Mutating a minibinder against adenylosuccinate synthetase

The starting design is an 82-residue minibinder, with two helices and four strands, that lies against a largely hydrophobic surface of adenylosuccinate synthetase from Oppiella nova. Every structure and outcome here comes from prediction, and none has been measured.

Target sequence: MSNLAAPPLAITKLDILDEFEEIKVAVSYELDGKTYTEAPPANAADMARVKVNYETFKGWQTCIAKVRKFGDLPKNAQDYVRAVERLVNVPVKWVGVGPKREAIITLCKVKTTEDNN

Starting binder: DEFEERARNLRSNGFRKVKEVVVRGTTYHVFRLPLPEIGISMNVVFSKENPFEPFVDFLPEDEEIDEEIVEEMLDFMARLQQ

Folding the sequences together gives this model.
Amino acid sequence: MSNLAAPPLAITKLDILDEFEEIKVAVSYELDGKTYTEAPPANAADMARVKVNYETFKGWQTCIAKVRKFGDLPKNAQDYVRAVERLVNVPVKWVGVGPKREAIITLCKVKTTEDNN
Amino acid sequence: DEFEERARNLRSNGFRKVKEVVVRGTTYHVFRLPLPEIGISMNVVFSKENPFEPFVDFLPEDEEIDEEIVEEMLDFMARLQQ
Repeated sequence: MSNLAAPPLAITKLDILDEFEEIKVAVSYELDGKTYTEAPPANAADMARVKVNYETFKGWQTCIAKVRKFGDLPKNAQDYVRAVERLVNVPVKWVGVGPKREAIITLCKVKTTEDNN
Repeated sequence: DEFEERARNLRSNGFRKVKEVVVRGTTYHVFRLPLPEIGISMNVVFSKENPFEPFVDFLPEDEEIDEEIVEEMLDFMARLQQ
């Protein structure tokens, strides 16, 4: 039975990122010649000296406030939402794209309940 | 248990806990990840009492999650679940 509910994640104000050419996300940390990809150094003094290596996502540089379906987002914005899902490890269900109440994208879970084609 | 797992996962991905805020008697924990060069931070907010209601909010780096922001997010989520 596949009806186990995962906690839904709401992303608000994705549209705050509309204008940027690039958006970076940390993917590894270097300290004293060592590289960490899953667990950063344990103490605050070491974290202050860490070199952060970033994955760079291309921005979408267009207004998304009128988009209402996930698949209609610019591809770069879709990729970024999936990156956020990976960072937080919670499935995204809602994406806010503007200040209006209706400026919300609801993500449908991919299910195998029916083939529409 | 679920709270501790989520907090551990966030820390392993570079988020740092920056504060707690209390809204309607519930303590919300704020984890923050700066997005370099664009002056924006990604903030993840959740509580032990409501582990199924996490949020991600993007803020300018000179702003912080506060009680008003959390209250607005809770009201927003409540409307979405109706």

The binder's fourth strand runs alongside a target strand, with V56 making backbone hydrogen bonds to the target's A10 and T12. Nearby, binder F58 sits among the target's I11, L14, I16, L17 and Y80, while binder I38 and I40 cover the target's F20 and its neighbors. In the binder's first helix, N9 and N13 hydrogen bond to the target backbone around L87. Its second helix rests on the target's W94 and I104.

Mutations are always in the binder. Each mutant is compared with the parent sequence, meaning the best design so far, and replaces it only by ranking higher.

R11L ranks about the same as the parent sequence. In the binder's first helix, R11 has no steady contact with the target, whereas leucine reaches the target's P40. Binder S12 also picks up the target's E38, but binder E37 and F76 each lose a partner. The new hydrophobic contact brings no net benefit, and arginine stays.

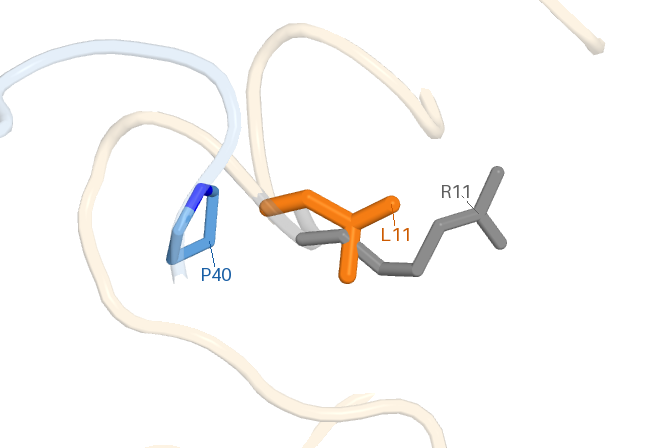
R11L beside target P40, with the old side chain in gray, the new one in orange and target residues in blue, as in every close-up. Here and below, any dashes link polar atoms that lie close in one sampled model; the text counts only contacts that most of the models share.

N9D+I40A+F58I ranks far lower. The mutant cannot be placed reliably on the target, so only the old contacts offer clues. Aspartate lacks the amide with which binder N9 can donate hydrogen bonds to the backbone of target L87 and V88. Alanine removes most of the side chain that covers target I16, L17 and F20, and isoleucine replaces the ring at binder position 58 with something smaller. Any of these could be responsible.

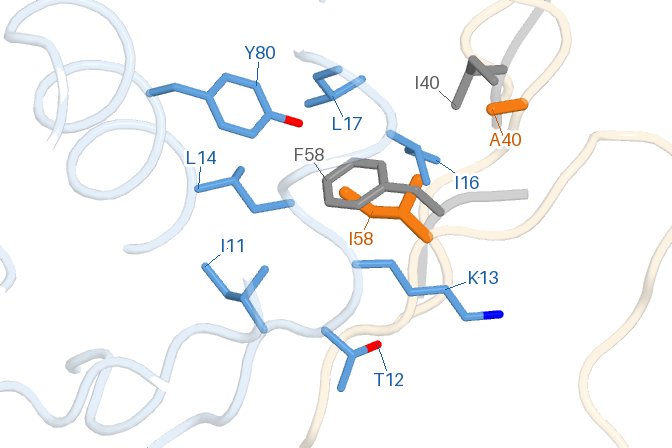
F58I and I40A, with target I11, L14, I16, L17 and Y80.

R11Y+F58V+L80Y also ranks far lower, again without a dependable binding position. Valine is probably too short to span the hydrophobic patch that binder F58 occupies. Tyrosine at binder position 80 puts a larger, partly polar group where leucine meets target W94 and I104. Binder R11 has no steady contact to lose, but the effects of the mutations cannot be separated.

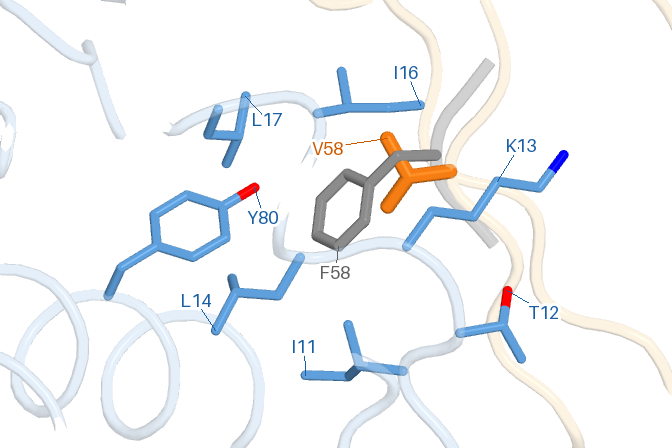
F58V, with target I11, L14, I16, L17 and Y80.

With M42F+V56I+F58W, the design ranks far lower, and how it would sit is uncertain. All these mutations keep hydrophobic character while adding bulk: binder position 42 faces target V84, position 56 faces target L9 and I11, and position 58 lies in the adjoining patch. Crowding is a plausible explanation, since extra volume here could keep the binder and target strands from pairing.

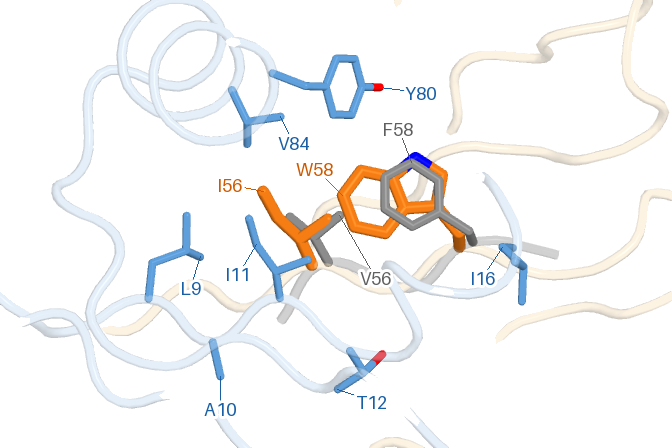
F58W and V56I, with target L9, I11, I16, Y80 and V84.

E2L+L35Q+F52P ranks higher and becomes the parent sequence. In a binder loop, L35 only brushes target L17, I23, K24 and Y80, whereas glutamine lies against I23 and hydrogen bonds to Y80. This suits a spot where a tyrosine hydroxyl sits beside hydrophobic residues, because glutamine offers a short carbon chain with a polar tip. The other contacts are faint: binder L2 grazes target A6 and P7, where glutamate had no steady contact, and binder P52 grazes P7 much as phenylalanine did. Binder P54 also gains contact with P7. The new hydrogen bond is an attractive explanation, although this mutant does not isolate it.

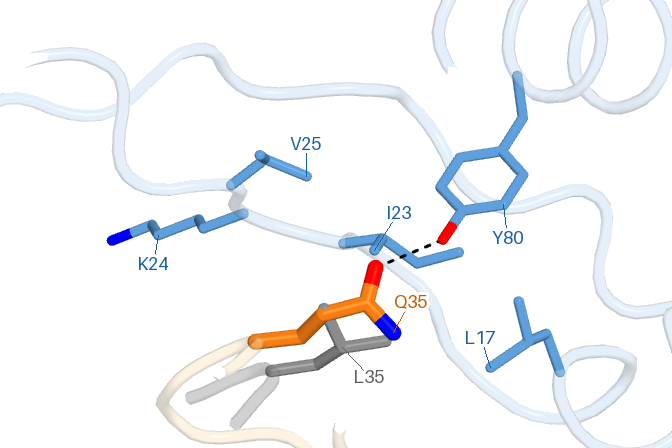
L35Q, with target L17, I23, K24, V25 and Y80.

P52F leaves the ranking essentially unchanged. Restoring phenylalanine to this binder loop gives fuller contact with target P7, and binder R11 forms a salt bridge with target E38. Since undoing F52P costs nothing evident, the previous gain probably comes from L35Q, E2L or both. The parent sequence keeps proline.

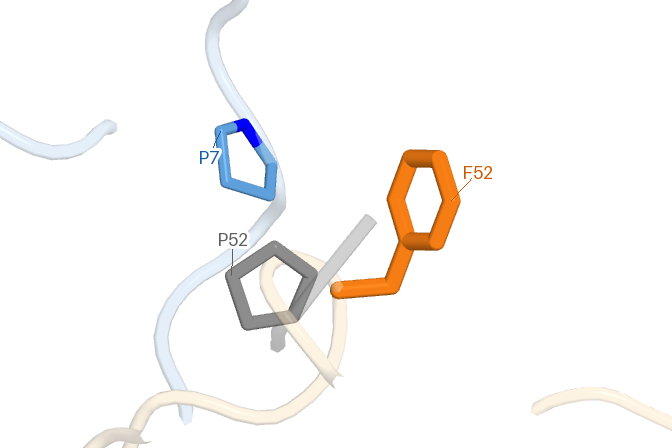
P52F beside target P7, with the old binder superimposed on the new pose.

L59R ranks level with the parent sequence. Leucine, on the binder's fourth strand, makes only a glancing contact with target K13. Arginine brings a positive charge close to that lysine, and the salt bridge between binder D57 and K13 disappears. Both changes look unfavorable, so the neutral result suggests that charge pairing here contributes little. The mutation is not kept.

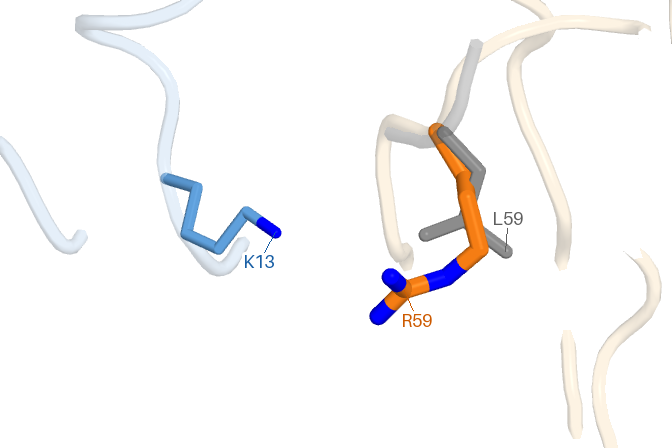
L59R beside target K13.

E37Y makes no clear difference to the ranking. In the current parent sequence, this loop glutamate only skims target K24, while tyrosine rests against it, as aromatic rings often do along a lysine's carbon chain. Binder R16 and E53 also gain contacts with target P40 and P8, respectively. More contact does not automatically make a better design, and glutamate remains.

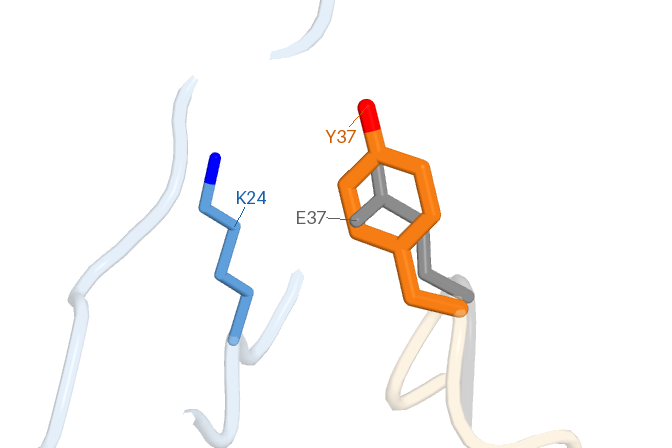
E37Y beside target K24.

For I40Y, the ranking is again about the same. Isoleucine on the binder's third strand touches target I16, L17 and F20, and tyrosine keeps I16 and F20 but lets go of L17. Binder E37 also ends up near the like charge of target E22. The site evidently has room for a ring, but with no advantage to show for it, I40 stays.

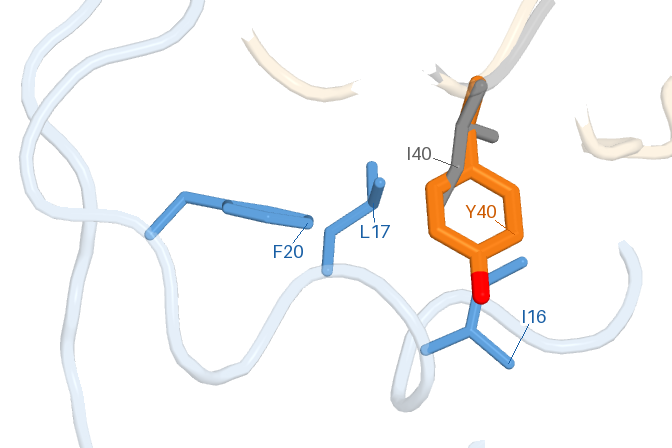
I40Y, with target I16, L17 and F20.

P54I ranks higher and is carried into the parent sequence. On the binder's fourth strand, proline contacts target P7 and L9 and shares a backbone hydrogen bond with A10. Isoleucine preserves these and reaches target V90 as well. Its branched hydrophobic side chain probably fills this spot better, and it is generally more at home in a strand than proline. Elsewhere, binder V56 gains target V84, binder R11 forms a salt bridge with target E38, binder M77 shifts from target A10 to W94, and binder M73 leaves target T12. As a lone mutation, P54I earns the credit, though some benefit may come through these adjustments.

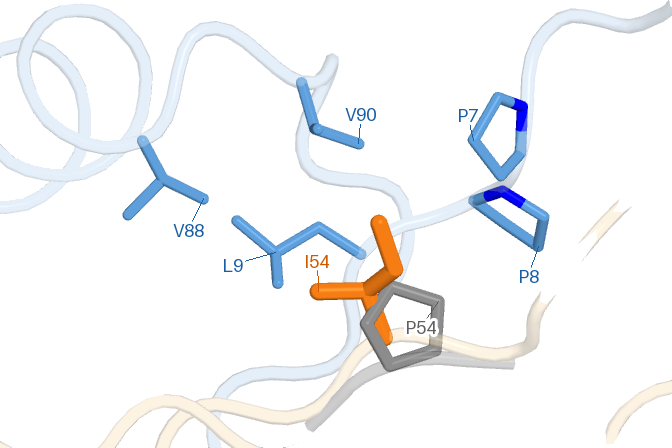
P54I, with target P7, P8, L9, V88 and V90.

D57H ranks alongside the new parent sequence. Histidine keeps the hydrogen bond that aspartate makes from the binder's fourth strand to target T12, and it leans on target K13 in place of forming a salt bridge. As with L59R, that salt bridge appears dispensable. Aspartate is retained.

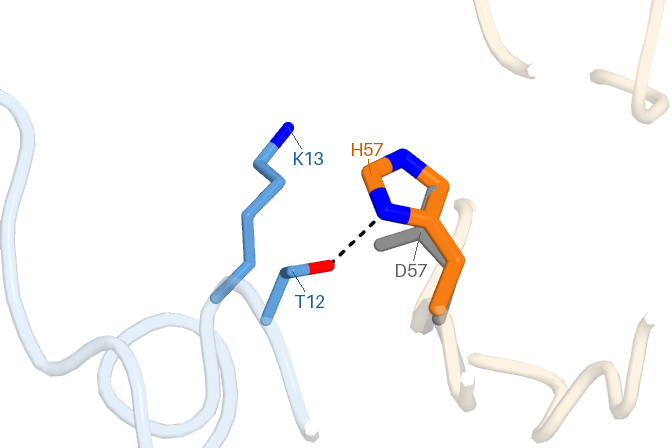
D57H, with target T12 and K13.

P34D neither raises nor lowers the ranking appreciably. The loop proline lightly touches target K24, V25 and A26, while aspartate makes a backbone hydrogen bond with A26. Unlike proline, it has a backbone NH to offer, which may permit the bond. However, binder Q35 loses contact with target I23, so gain and loss may cancel. The parent sequence stands.

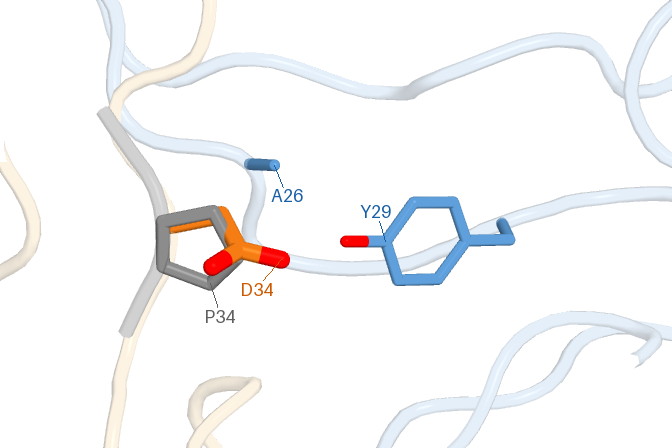
P34D, with target A26 and Y29.

R11Y+N13Q+F76R ranks lower. Binder R11 now has a salt bridge with target E38 and a backbone hydrogen bond to T37, and tyrosine keeps only a simple contact with E38. Glutamine at binder position 13 touches target V27 and L87 but loses the asparagine's hydrogen bond to the L87 backbone. Arginine at binder position 76 still meets target I104, though it brings charge to a hydrophobic partner. Binder F58 gains a backbone hydrogen bond to target K13, but binder N9 and L10 lose their hold on target V88, and binder Q35 leaves target I23. A looser first helix may explain the drop, with no single mutation clearly to blame.

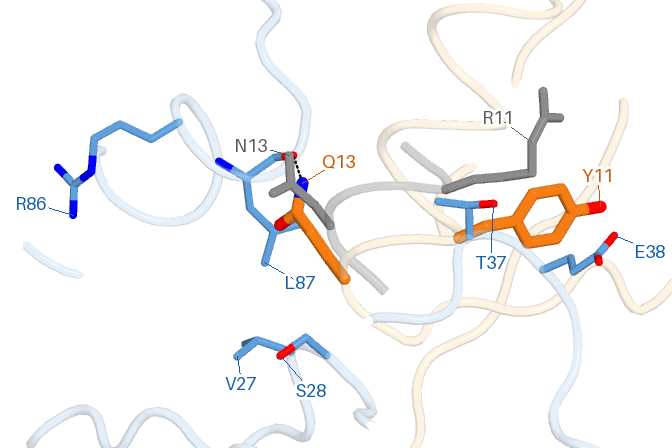
N13Q and R11Y, with target V27, T37, E38 and L87.

S12D ranks much like the parent sequence. Both serine and aspartate, in the binder's first helix, sit at the fringe of target V27 and T37. The added charge finds no partner and seems to disturb nothing, so serine stays.

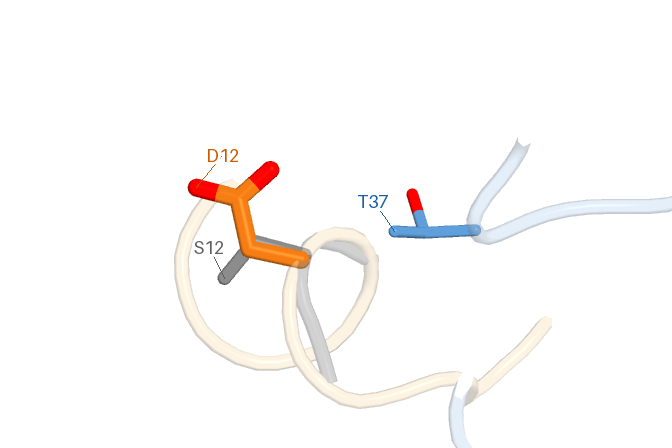
S12D beside target T37.

M73N produces no real change in ranking. Methionine in the binder's second helix has no steady target contact, while asparagine hydrogen bonds to target T12. Binder F58 gains a backbone hydrogen bond to target K13, and binder M77 touches target A10. Against that, binder R11 loses target E38, and binder I54 loses its backbone bond to A10. The exchange appears even and is not kept.

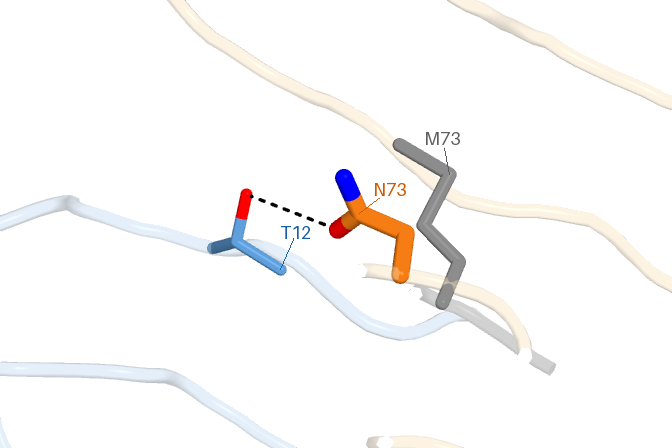
M73N beside target T12.

P52Y+I54V+F58K ranks far lower. Tyrosine at binder position 52 touches target P7, as proline does. Valine at position 54 keeps target L9 and the backbone bond to A10 but no longer reaches P7 or V90. Lysine at position 58 retains target I16 and Y80 while giving up I11, L14 and L17, and it places a charge in a hydrophobic patch. The binder's first helix also rearranges, gaining contacts with target P7 and V88 but losing others with L87, T37 and E38. F58K is the strongest suspect, since every mutant that replaces F58 ranks far lower, although each carries other mutations too.

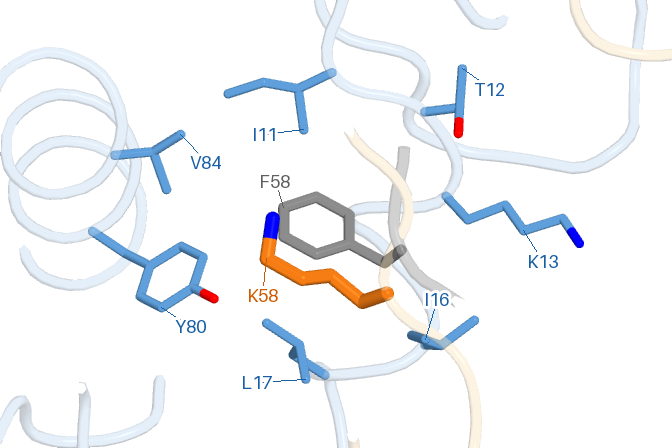
F58K, with target I11, I16, L17, Y80 and V84.

I40L ranks lower. Leucine keeps target I16 and F20 but loses L17. Binder E37 gains target K24, while binder R11 loses its bonds to target T37 and E38 and binder Q35 loses target I23. Losing L17 is not a sufficient explanation, because I40Y does the same without penalty in an earlier parent sequence. Leucine's different shape may shift how the binder sits, but the contacts do not settle the cause.

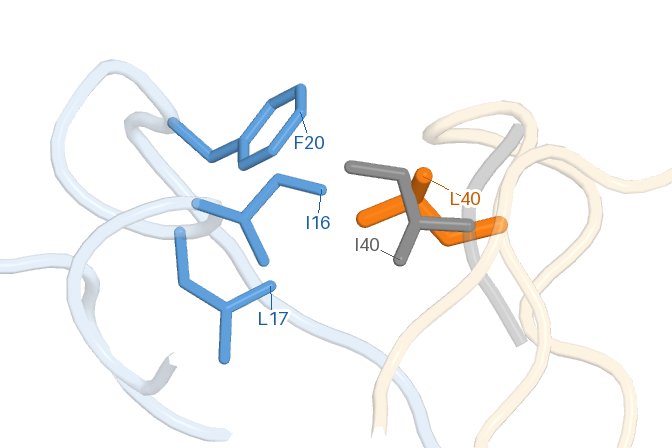
I40L, with target I16, L17 and F20.

The best design overall is the starting binder with E2L+L35Q+F52P+P54I. It ranks higher than the start, and its interface is predicted with confidence.

Final binder: DLFEERARNLRSNGFRKVKEVVVRGTTYHVFRLPQPEIGISMNVVFSKENPPEIFVDFLPEDEEIDEEIVEEMLDFMARLQQ

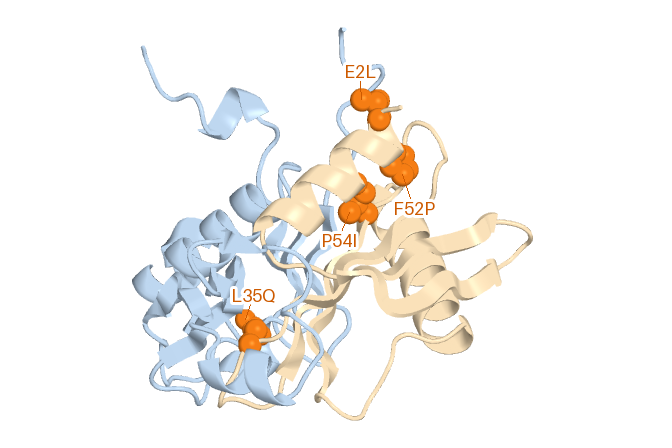
The final complex, with the target in pale blue, the binder in pale orange and side chains that differ from the start as orange spheres.

For this target, the predictions favor a binder strand that pairs with the target backbone at A10 and T12 and presents well-fitted hydrophobic side chains. In the binder, that means isoleucine at 54 to reach target P7, L9 and V90, valine at 56, and phenylalanine at 58 for the patch around target I11, L17 and Y80. Isoleucine suits binder position 40, where tyrosine is tolerated and leucine does worse. Glutamine at 35 is the likely choice beside target Y80. The best design also keeps asparagines at 9 and 13 for the target backbone around L87, and hydrophobic residues at 76, 77 and 80 against target W94 and I104, though none of these is tested alone.

The predictions argue against combinations that shrink, enlarge or add charge to the hydrophobic center around binder F58, or that loosen the first helix from target L87 and V88. They show little reward for the single substitutions tried at binder positions 11, 12, 34, 37, 52, 57, 59 and 73, even when those add a contact.